# Reshaping a minibinder against cytochrome c-552

The target was cytochrome c-552 from Pseudomonadota, a member of a family of heme proteins that carry electrons. Its site combined a short helical stretch with neighbouring loops, offering both polar groups and hydrophobic surface.

Target sequence: MNNRKHFRHVVASALVLLTTTPNIWAAEVSGADLFTNTCAACHGDAGVGIPGLAPPLQNAELWQRLGSKGNEYIAGVMTAGLSGTITVDGIKYQAMVMPPQSMVESEELVKIAEYVLTTLNGSDALPDVVLIDKLKATPLSHKELRAIREQK

The binder had 68 residues and faced the site with two helices.

Starting sequence: SLEEEIRRIRNAIRQLERNYRFMRARYRRVKRAGDSAENREEAEALERFLRLVKELLKVLRRRLKALS

Computed backbone of the complex, before any changes:
């Protein structure tokens, strides 16, 4: 008579163990999480900028003006860095330095770029892995990147 | 939470330390590359970046110690 109660507990324990095993599959890391873990120490949470250190990346005017060149610009800056004088809202910021992030995996840079361009700025001019790998191998000069930034 | 704040500070320290090491190596290359106007301008920019990041690391390390 006691076998039915013991059998039910054994079956329930086995089902609990089976249901807990699939949890070892980690969710794919989002572009927002990658940005926070890679960029936000300088650019601030959600790319709001840190005065004196790095400009905001919430800059819809910039990305709208760049249009289809936005993918080359962000990929170029992430792979080569940026230095020199840039203009933000008609104000010149002299002697800027941004380190390259070329040590970051190219697929992760794609997700970061998607976060910055699409989520923060509403742009769909996204770089792909092929463009990022090309620009890691043959980085654009900072002068070329500043020229792209200033076009239109 | 306190634990989340500590994790965020440690993460920021790791990012800044990585970028500091990379840009210090670049600074040394620029200093060795010769005395051109372009190299002087980049070296000055790199010195300012390295100084600013070093100060920020000091602040973050103090905050981490205070929370731990």
């Amino acid at each position: 008579m006691n076998n039915r109660k013991h059998f039910r507990h054994v079956v329930a324990s086995a089902l609990v163990l089976l249901t807990t095993t699939p949890n070892i599959w980690a969710a794919e890391v989002s572009g927002a999480d990658l940005f926070t873990n890679t960029c936000a120490a300088c650019h601030g949470d959600a790319g709001v900028g840190i005065p004196g250190l790095a400009p905001p990346l919430q800059n819809a005017e910039l990305w709208q003006r760049l249009g289809s060149k936005g993918n080359e610009y962000i990929a170029g800056v992430m792979t080569a860095g940026l230095s020199g004088t840039i203009t933000v809202d008609g104000i010149k910021y002299q002697a800027m330095v941004m380190p390259p992030q070329s040590m970051v995996e190219s697929e992760e840079l794609v997700k970061i770029a998607e976060y910055v361009l699409t989520t923060l700025n509403g742009s769909d001019a996204l770089p792909d892995v092929v463009l990022i790998d090309k620009l890691k191998a043959t980085p654009l000069s900072h002068k070329e990147l500043r020229a792209i930034r200033e076009q239109k | 939470s306190l634990e989340e704040e500590i994790r965020r500070i440690r993460n920021a320290i790791r990012q800044l330390e990585r970028n500091y090491r990379f840009m210090r190596a670049r600074y040394r290359r620029v200093k060795r590359a010769g005395d051109s106007a372009e190299n002087r301008e980049e070296a000055e920019a790199l010195e300012r970046f390295l100084r600013l990041v070093k100060e920020l690391l000091k602040v973050l390390r103090r905050r981490l110690k205070a929370l731990s």

On the target, the helical stretch ran from Thr36 to Cys42, and the loops included Ala95, Val97, Pro99 and Gln101. All structures and binding effects here, however plausible, were predicted and not measured. A script chose the swaps, making each mutant from the running best, initially the starting design.

## p.Ala12Leu/p.Glu44Arg

Binder Ala12, in helix 1, only grazed target Ala41, while Glu44, in helix 2, had no lasting contact. The model said that the pair of swaps strengthened the interface, and this mutant became the running best.

Leu12 rested against target Ala41, and binder Arg8 gained a hydrogen bond to the backbone of target Thr36. Arg44 found no steady partner. Better hydrophobic coverage by leucine was a plausible cause, but neither swap was tested alone.

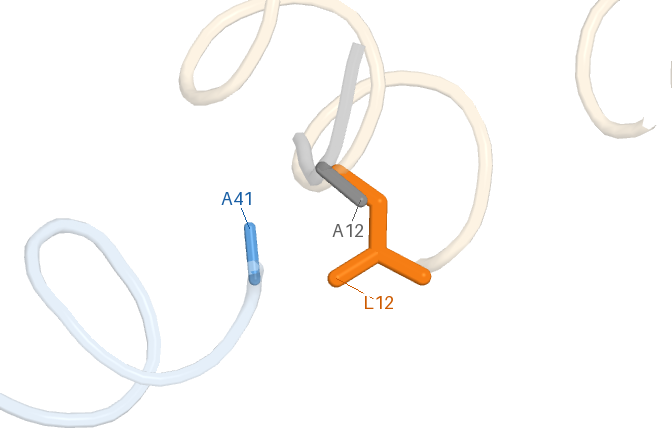
The p.Ala12Leu swap beside target Ala41, with the old side chain gray, the new one orange and the target blue. Throughout, dashed lines are the polar contacts of just the one model drawn; the description keeps to bonds found in a majority of the models.

## p.Arg8Asn/p.Phe22His

In helix 1, binder Arg8 bonded to the target's Thr36 backbone and formed a salt bridge with Asp45, while binder Phe22 lay against target Pro100 and Met103. Judged against the running best, the predicted effect on binding was a large reduction, and the mutant was dropped.

No reliable bound arrangement emerged. Losing a charge, making a hydrophobic ring polar, or both could have been responsible.

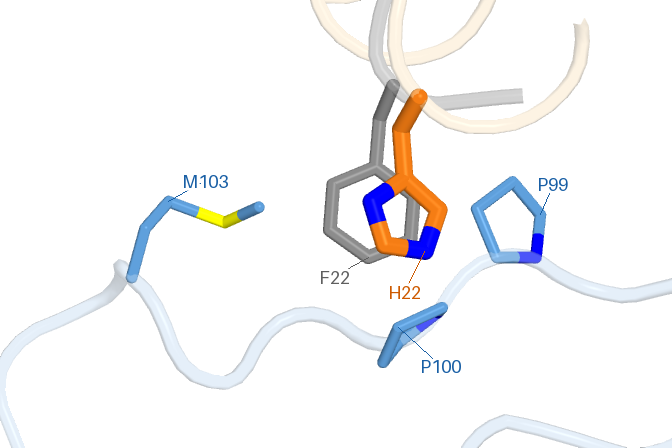
The p.Phe22His swap with target Pro99, Pro100 and Met103.

## p.Gln15Leu

Binder Gln15, in helix 1, hydrogen-bonded to the target backbone at Thr36, Asn37, Cys39, Ala40 and Ala41, and nestled against Asn37, Thr38 and Ala41. Introducing leucine sharply decreased predicted affinity, so Gln15 stayed.

The mutant could not be placed with confidence. A glutamine amide both donates and accepts hydrogen bonds, whereas the leucine side chain does neither and probably left those backbone groups unsatisfied.

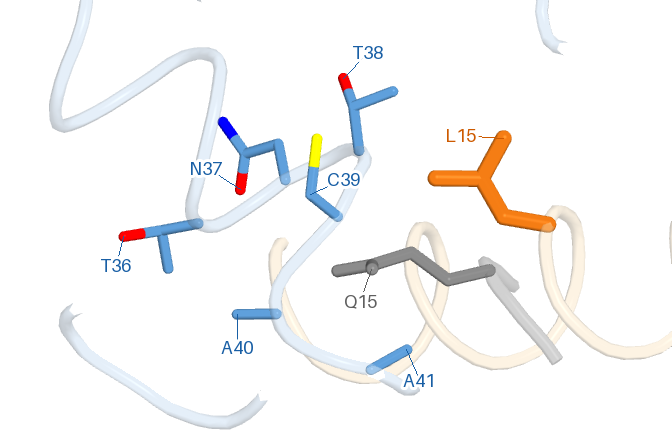
The p.Gln15Leu swap with target Thr36 through Ala41.

## p.Met23Asn

Binder Met23, in helix 1, leaned on target Val97 and Pro99. With asparagine in place, computed binding fell steeply, and the running best stood.

The complex had no dependable geometry to inspect. Asparagine, short and polar, was presumably a poor substitute for a flexible hydrophobic chain reaching this nonpolar patch.

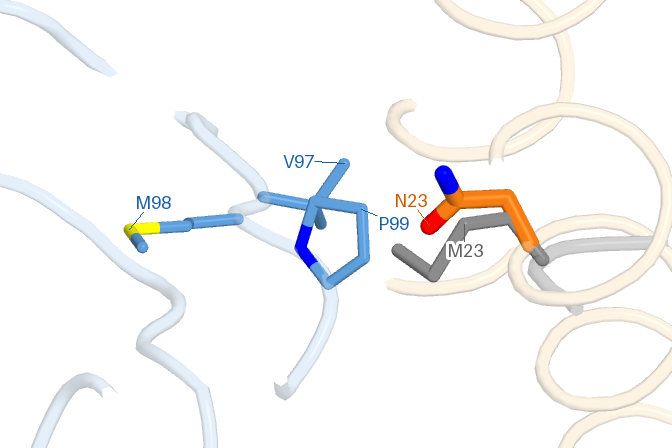
The p.Met23Asn swap, laid onto the earlier design's pose, with target Val97, Met98 and Pro99.

## p.Leu12Met

Binder Leu12 covered target Ala41. Methionine there appeared inconsequential for predicted binding, and leucine was retained.

Met12 covered the same alanine, although binder Arg8 lost its bond to the target's Thr36 backbone. Either sizeable hydrophobic side chain seemed adequate for this contact.

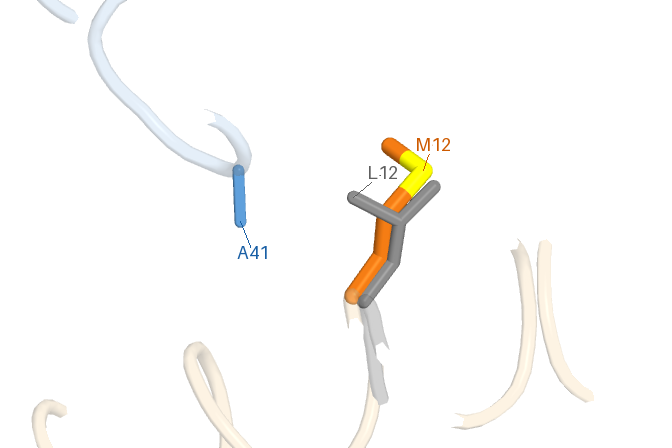
The p.Leu12Met swap beside target Ala41.

## p.Gln15Trp

Binder Gln15 still held its network of bonds to the backbone of the target's helical stretch. According to the model, tryptophan greatly weakened the interface, and the swap was discarded.

No convincing placement was found. Tryptophan can donate a hydrogen bond, but its bulky, rigid ring probably could not reproduce the fit or bonding of the amide.

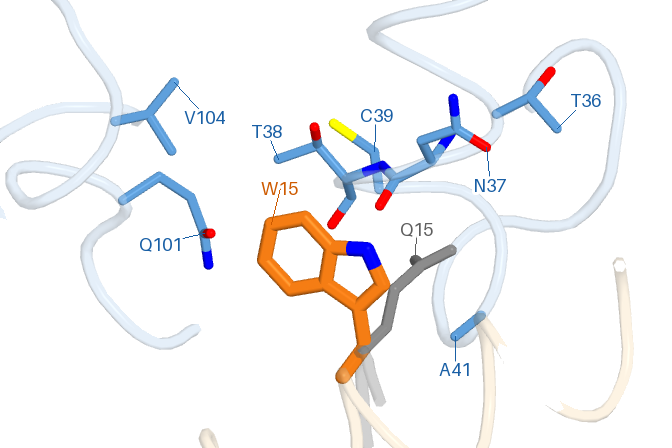
The p.Gln15Trp swap, superimposed on the earlier design's pose, with target residues including Thr36, Asn37, Thr38, Ala41 and Gln101.

## p.Ala45Gly

Binder Ala45, in helix 2, sat against target Ala95. The computed effect of glycine on binding was an improvement, making this mutant the running best.

Gly45 only brushed target Ala95 and Val97, but contacts grew elsewhere. Binder Met23 reached target Met98, and binder Glu41 met target Gly84 and hydrogen-bonded to Thr85. Removing a methyl group may have let the helix settle closer to the loops, outweighing glycine's usual cost to helix stability.

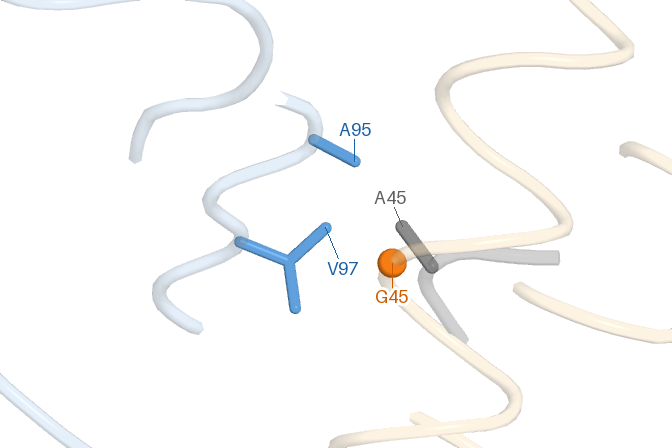
The p.Ala45Gly swap with target Ala95 and Val97.

## p.Gly45Val

Binder Gly45 now made only glancing contact with target Ala95 and Val97. Introducing valine greatly decreased modelled affinity, so glycine remained.

The binder's position became uncertain. The order of preference, glycine over alanine over valine, suggested that the target loop left very little room for a side chain here.

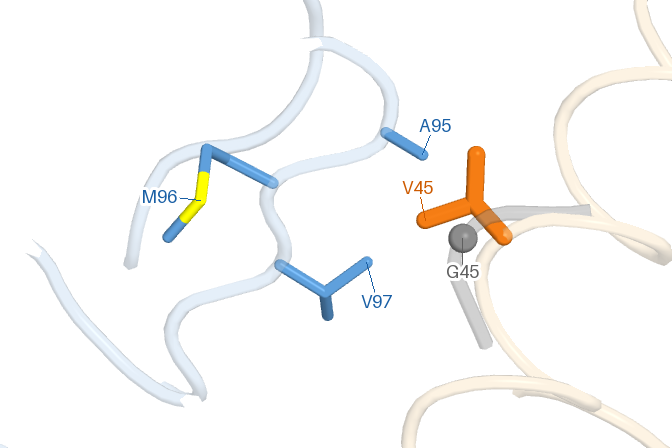
The p.Gly45Val swap with target Ala95, Met96 and Val97.

## p.Glu41Arg

Binder Glu41, in helix 2, touched target Gly84 and Ala95, and hydrogen-bonded to Thr85 and the Ala95 backbone. With arginine in place, predicted binding fell far below that of the running best, which was kept.

Arg41 made no persistent contact, and binder Met23 lost target Met98. A carboxylate accepts hydrogen bonds, while the longer, positive arginine side chain donates them, so it likely could not serve the same partners.

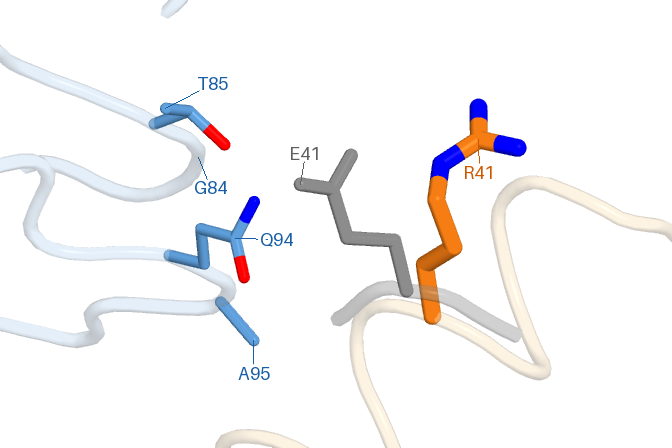
The p.Glu41Arg swap with target Gly84, Thr85, Gln94 and Ala95.

## p.Gln15Phe/p.Leu56Phe

Binder Gln15 bonded to the target's helical backbone, while Leu56, in helix 2, skimmed target Leu53. Together the swaps appeared detrimental to predicted binding, and neither was carried forward.

Phe15 lay against target Thr38, Ala41 and Gln101 without the backbone bonds, and Phe56 just reached target Ala41 and Ile50. Binder Asn11 lost its packing against target Asn37, binder Arg18 its bond to target Gln101, and binder Met23 its contact with target Met98. Loss of the amide fitted the other results at position 15, although the share owed to Phe56 remained unknown.

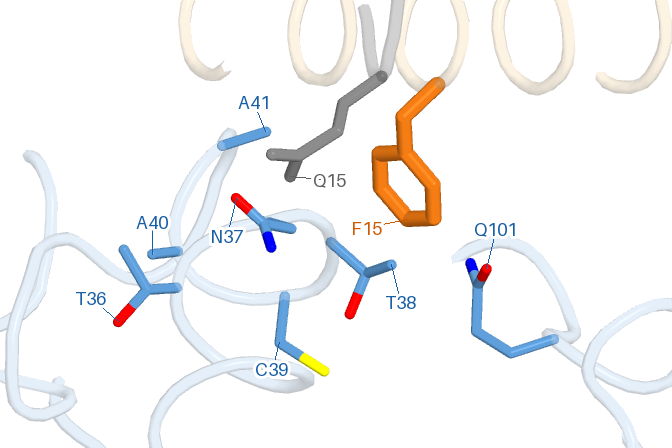
The p.Gln15Phe swap with target Thr36 through Ala41 and Gln101.

## p.Asn19Phe/p.Leu46Ile

Binder Asn19, in helix 1, touched target Pro99 and hydrogen-bonded to Gln101. Binder Leu46, in helix 2, pressed against target Val97. The model said that these swaps severely weakened the interface, and both were rejected.

Phe19 contacted target Cys42, Pro99 and Gln101 but lacked the hydrogen bond, and Ile46 scarcely reached target Val97. Binder Phe22 gained target Pro99, while binder Gln15 lost its bond to the target's Cys39 backbone and binder Met23 lost target Met98. The added ring may have displaced its neighbours, or isoleucine's different branching may have loosened the packing.

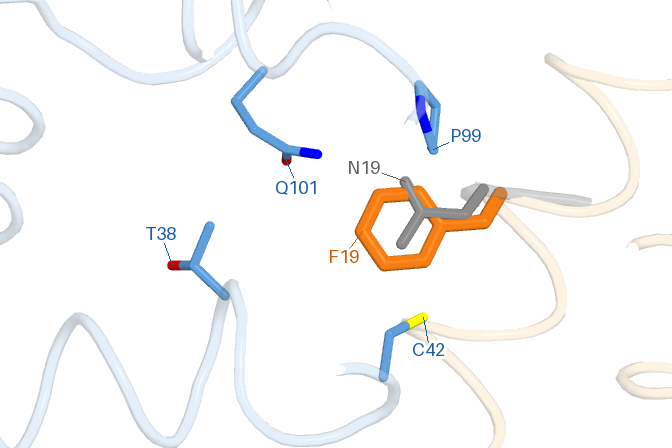
The p.Asn19Phe swap with target Thr38, Cys42, Pro99 and Gln101.

## p.Asn11Ser

Binder Asn11, in helix 1, had hydrogen-bonded to target Asn37 in the starting design but merely rested against it in the running best. Introducing serine increased predicted affinity, and this mutant became the running best.

Ser11 formed a hydrogen bond to target Asn37. Its short side chain perhaps suited the spacing better than the longer amide.

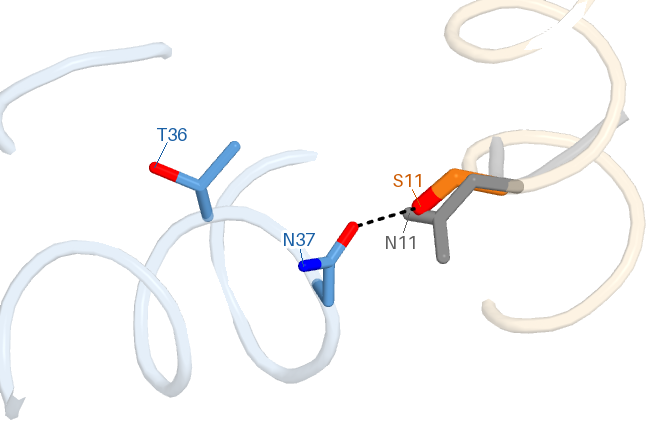
The p.Asn11Ser swap with target Thr36 and Asn37.

## p.Leu16Ile

Binder Leu16, in helix 1, sat against target Ala41. With isoleucine in place, computed binding fell, so leucine stayed.

Ile16 still met that alanine, but binder Gln15 lost its bond to the target's Ala40 backbone. Branching closer to the main chain may have nudged the adjacent glutamine out of its best position.

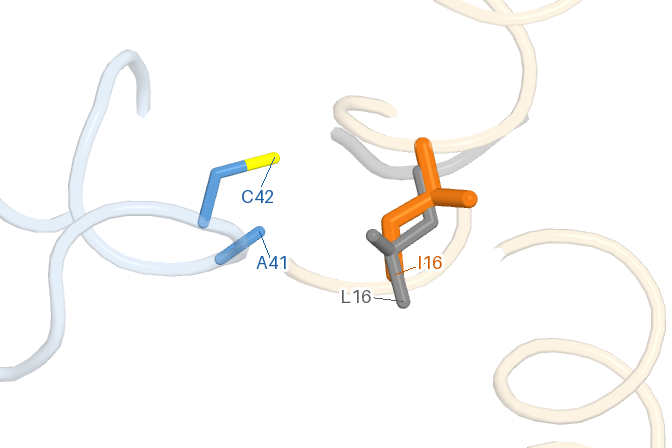
The p.Leu16Ile swap with target Ala41 and Cys42.

## p.Val59Glu

Binder Val59, in helix 2, had no regular partner on the target. Glutamate appeared to make little difference to predicted binding and was not adopted.

Glu59 likewise made no lasting contact, which probably explained why a new charge was tolerated.

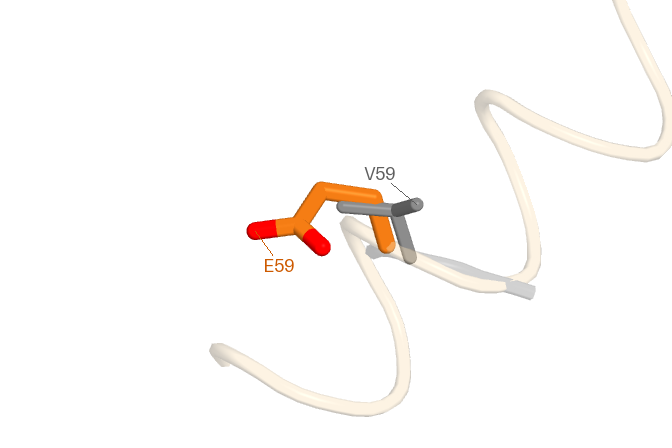
The p.Val59Glu swap, with no target residue near enough to be drawn.

## p.Ser11Leu

Binder Ser11 hydrogen-bonded to target Asn37. In the model, leucine weakened the interface, and serine was kept.

Leu11 lay against target Thr36 and Asn37, and binder Arg48 gained a bond to the target's Gln94 backbone. These gains apparently did not repay the lost bond. As with Asn11 just before serine replaced it, contact alone seemed less useful here than a well-placed hydrogen bond.

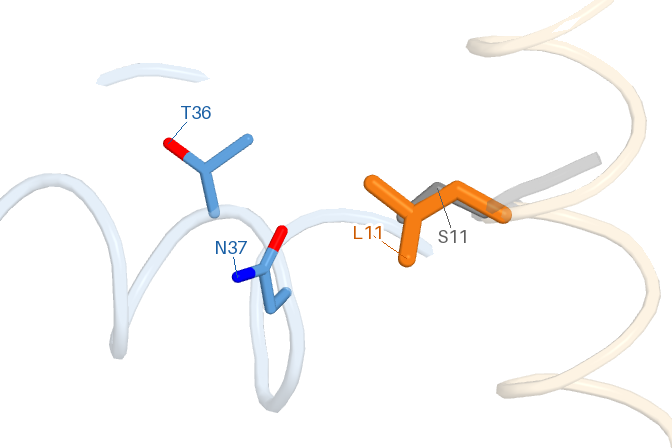
The p.Ser11Leu swap with target Thr36 and Asn37.

## p.Arg8His

Binder Arg8 bonded to the target's Thr36 backbone and paired with its Asp45. Against the running best, the predicted effect of histidine on binding was neutral, and arginine remained.

His8 only grazed both residues, so the arginine's bonds seemed dispensable. This cast suspicion on p.Phe22His in the earlier double mutant, without settling the matter, since asparagine at position 8 was never tried alone.

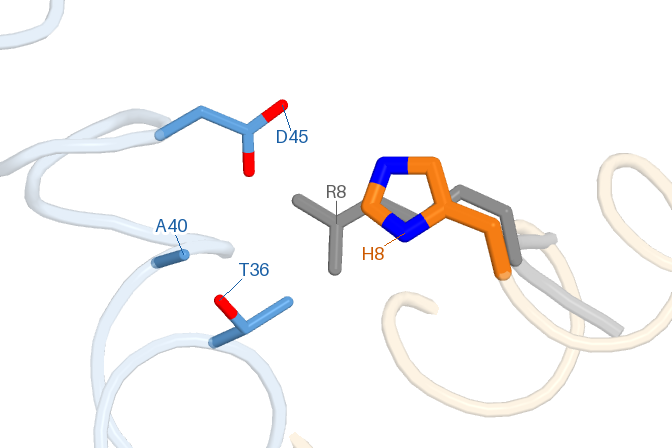
The p.Arg8His swap with target Thr36, Ala40 and Asp45.

## p.Leu52Thr

Binder Leu52, in helix 2, lightly touched target Gly52. Introducing threonine left predicted affinity about unchanged, and the running best stood.

Thr52 brushed target Gly52 and Leu53. Such a marginal contact probably placed few demands on the side chain.

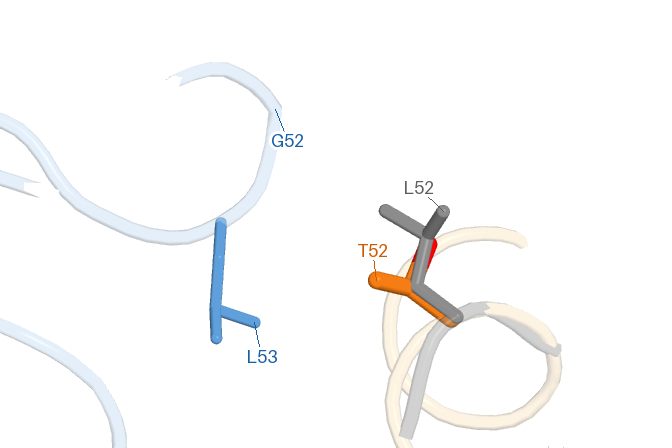
The p.Leu52Thr swap with target Gly52 and Leu53.

## The resulting design

The overall best carried p.Asn11Ser/p.Ala12Leu/p.Glu44Arg/p.Ala45Gly. It was predicted to bind far better than the starting design, with a confidently modelled interface.

Final sequence: SLEEEIRRIRSLIRQLERNYRFMRARYRRVKRAGDSAENREEARGLERFLRLVKELLKVLRRRLKALS

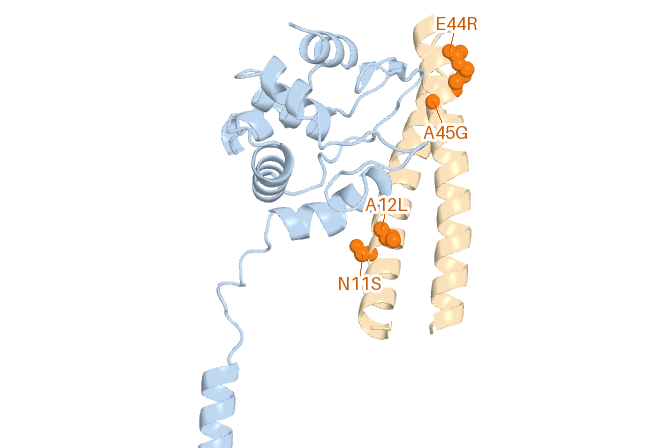
The whole final complex, with the target pale blue, the binder pale orange and the side chains that differ from the start as orange spheres.

## What this target wanted from a binder

At the target's helical stretch, the predictions favored binder Gln15 bonding to the backbone, a small hydrogen-bonding Ser11 facing target Asn37, and hydrophobic cover for target Ala41. Leucine or methionine served at binder position 12, while position 16 preferred leucine to isoleucine.

At the loops, they favored hydrophobic Met23 against target Val97, Met98 and Pro99, the carboxylate of Glu41 bonding to target Thr85 and the Ala95 backbone, and glycine at binder position 45. Binder Asn19, Phe22 and Leu46 looked worth preserving, though each was changed only in a double mutant. Binder Arg18, Glu42, Arg48 and Phe49 also made contacts in the final design but went untested.

The predictions argued against hydrophobic replacements at binder positions 11 and 15, a short polar residue at 23, arginine at 41 and bulk at 45. Positions 8, 52 and 59 each tolerated a swap without benefit. New packing did not pay in the mutants that also gave up the hydrogen bonds of binder Ser11, Gln15 or Asn19.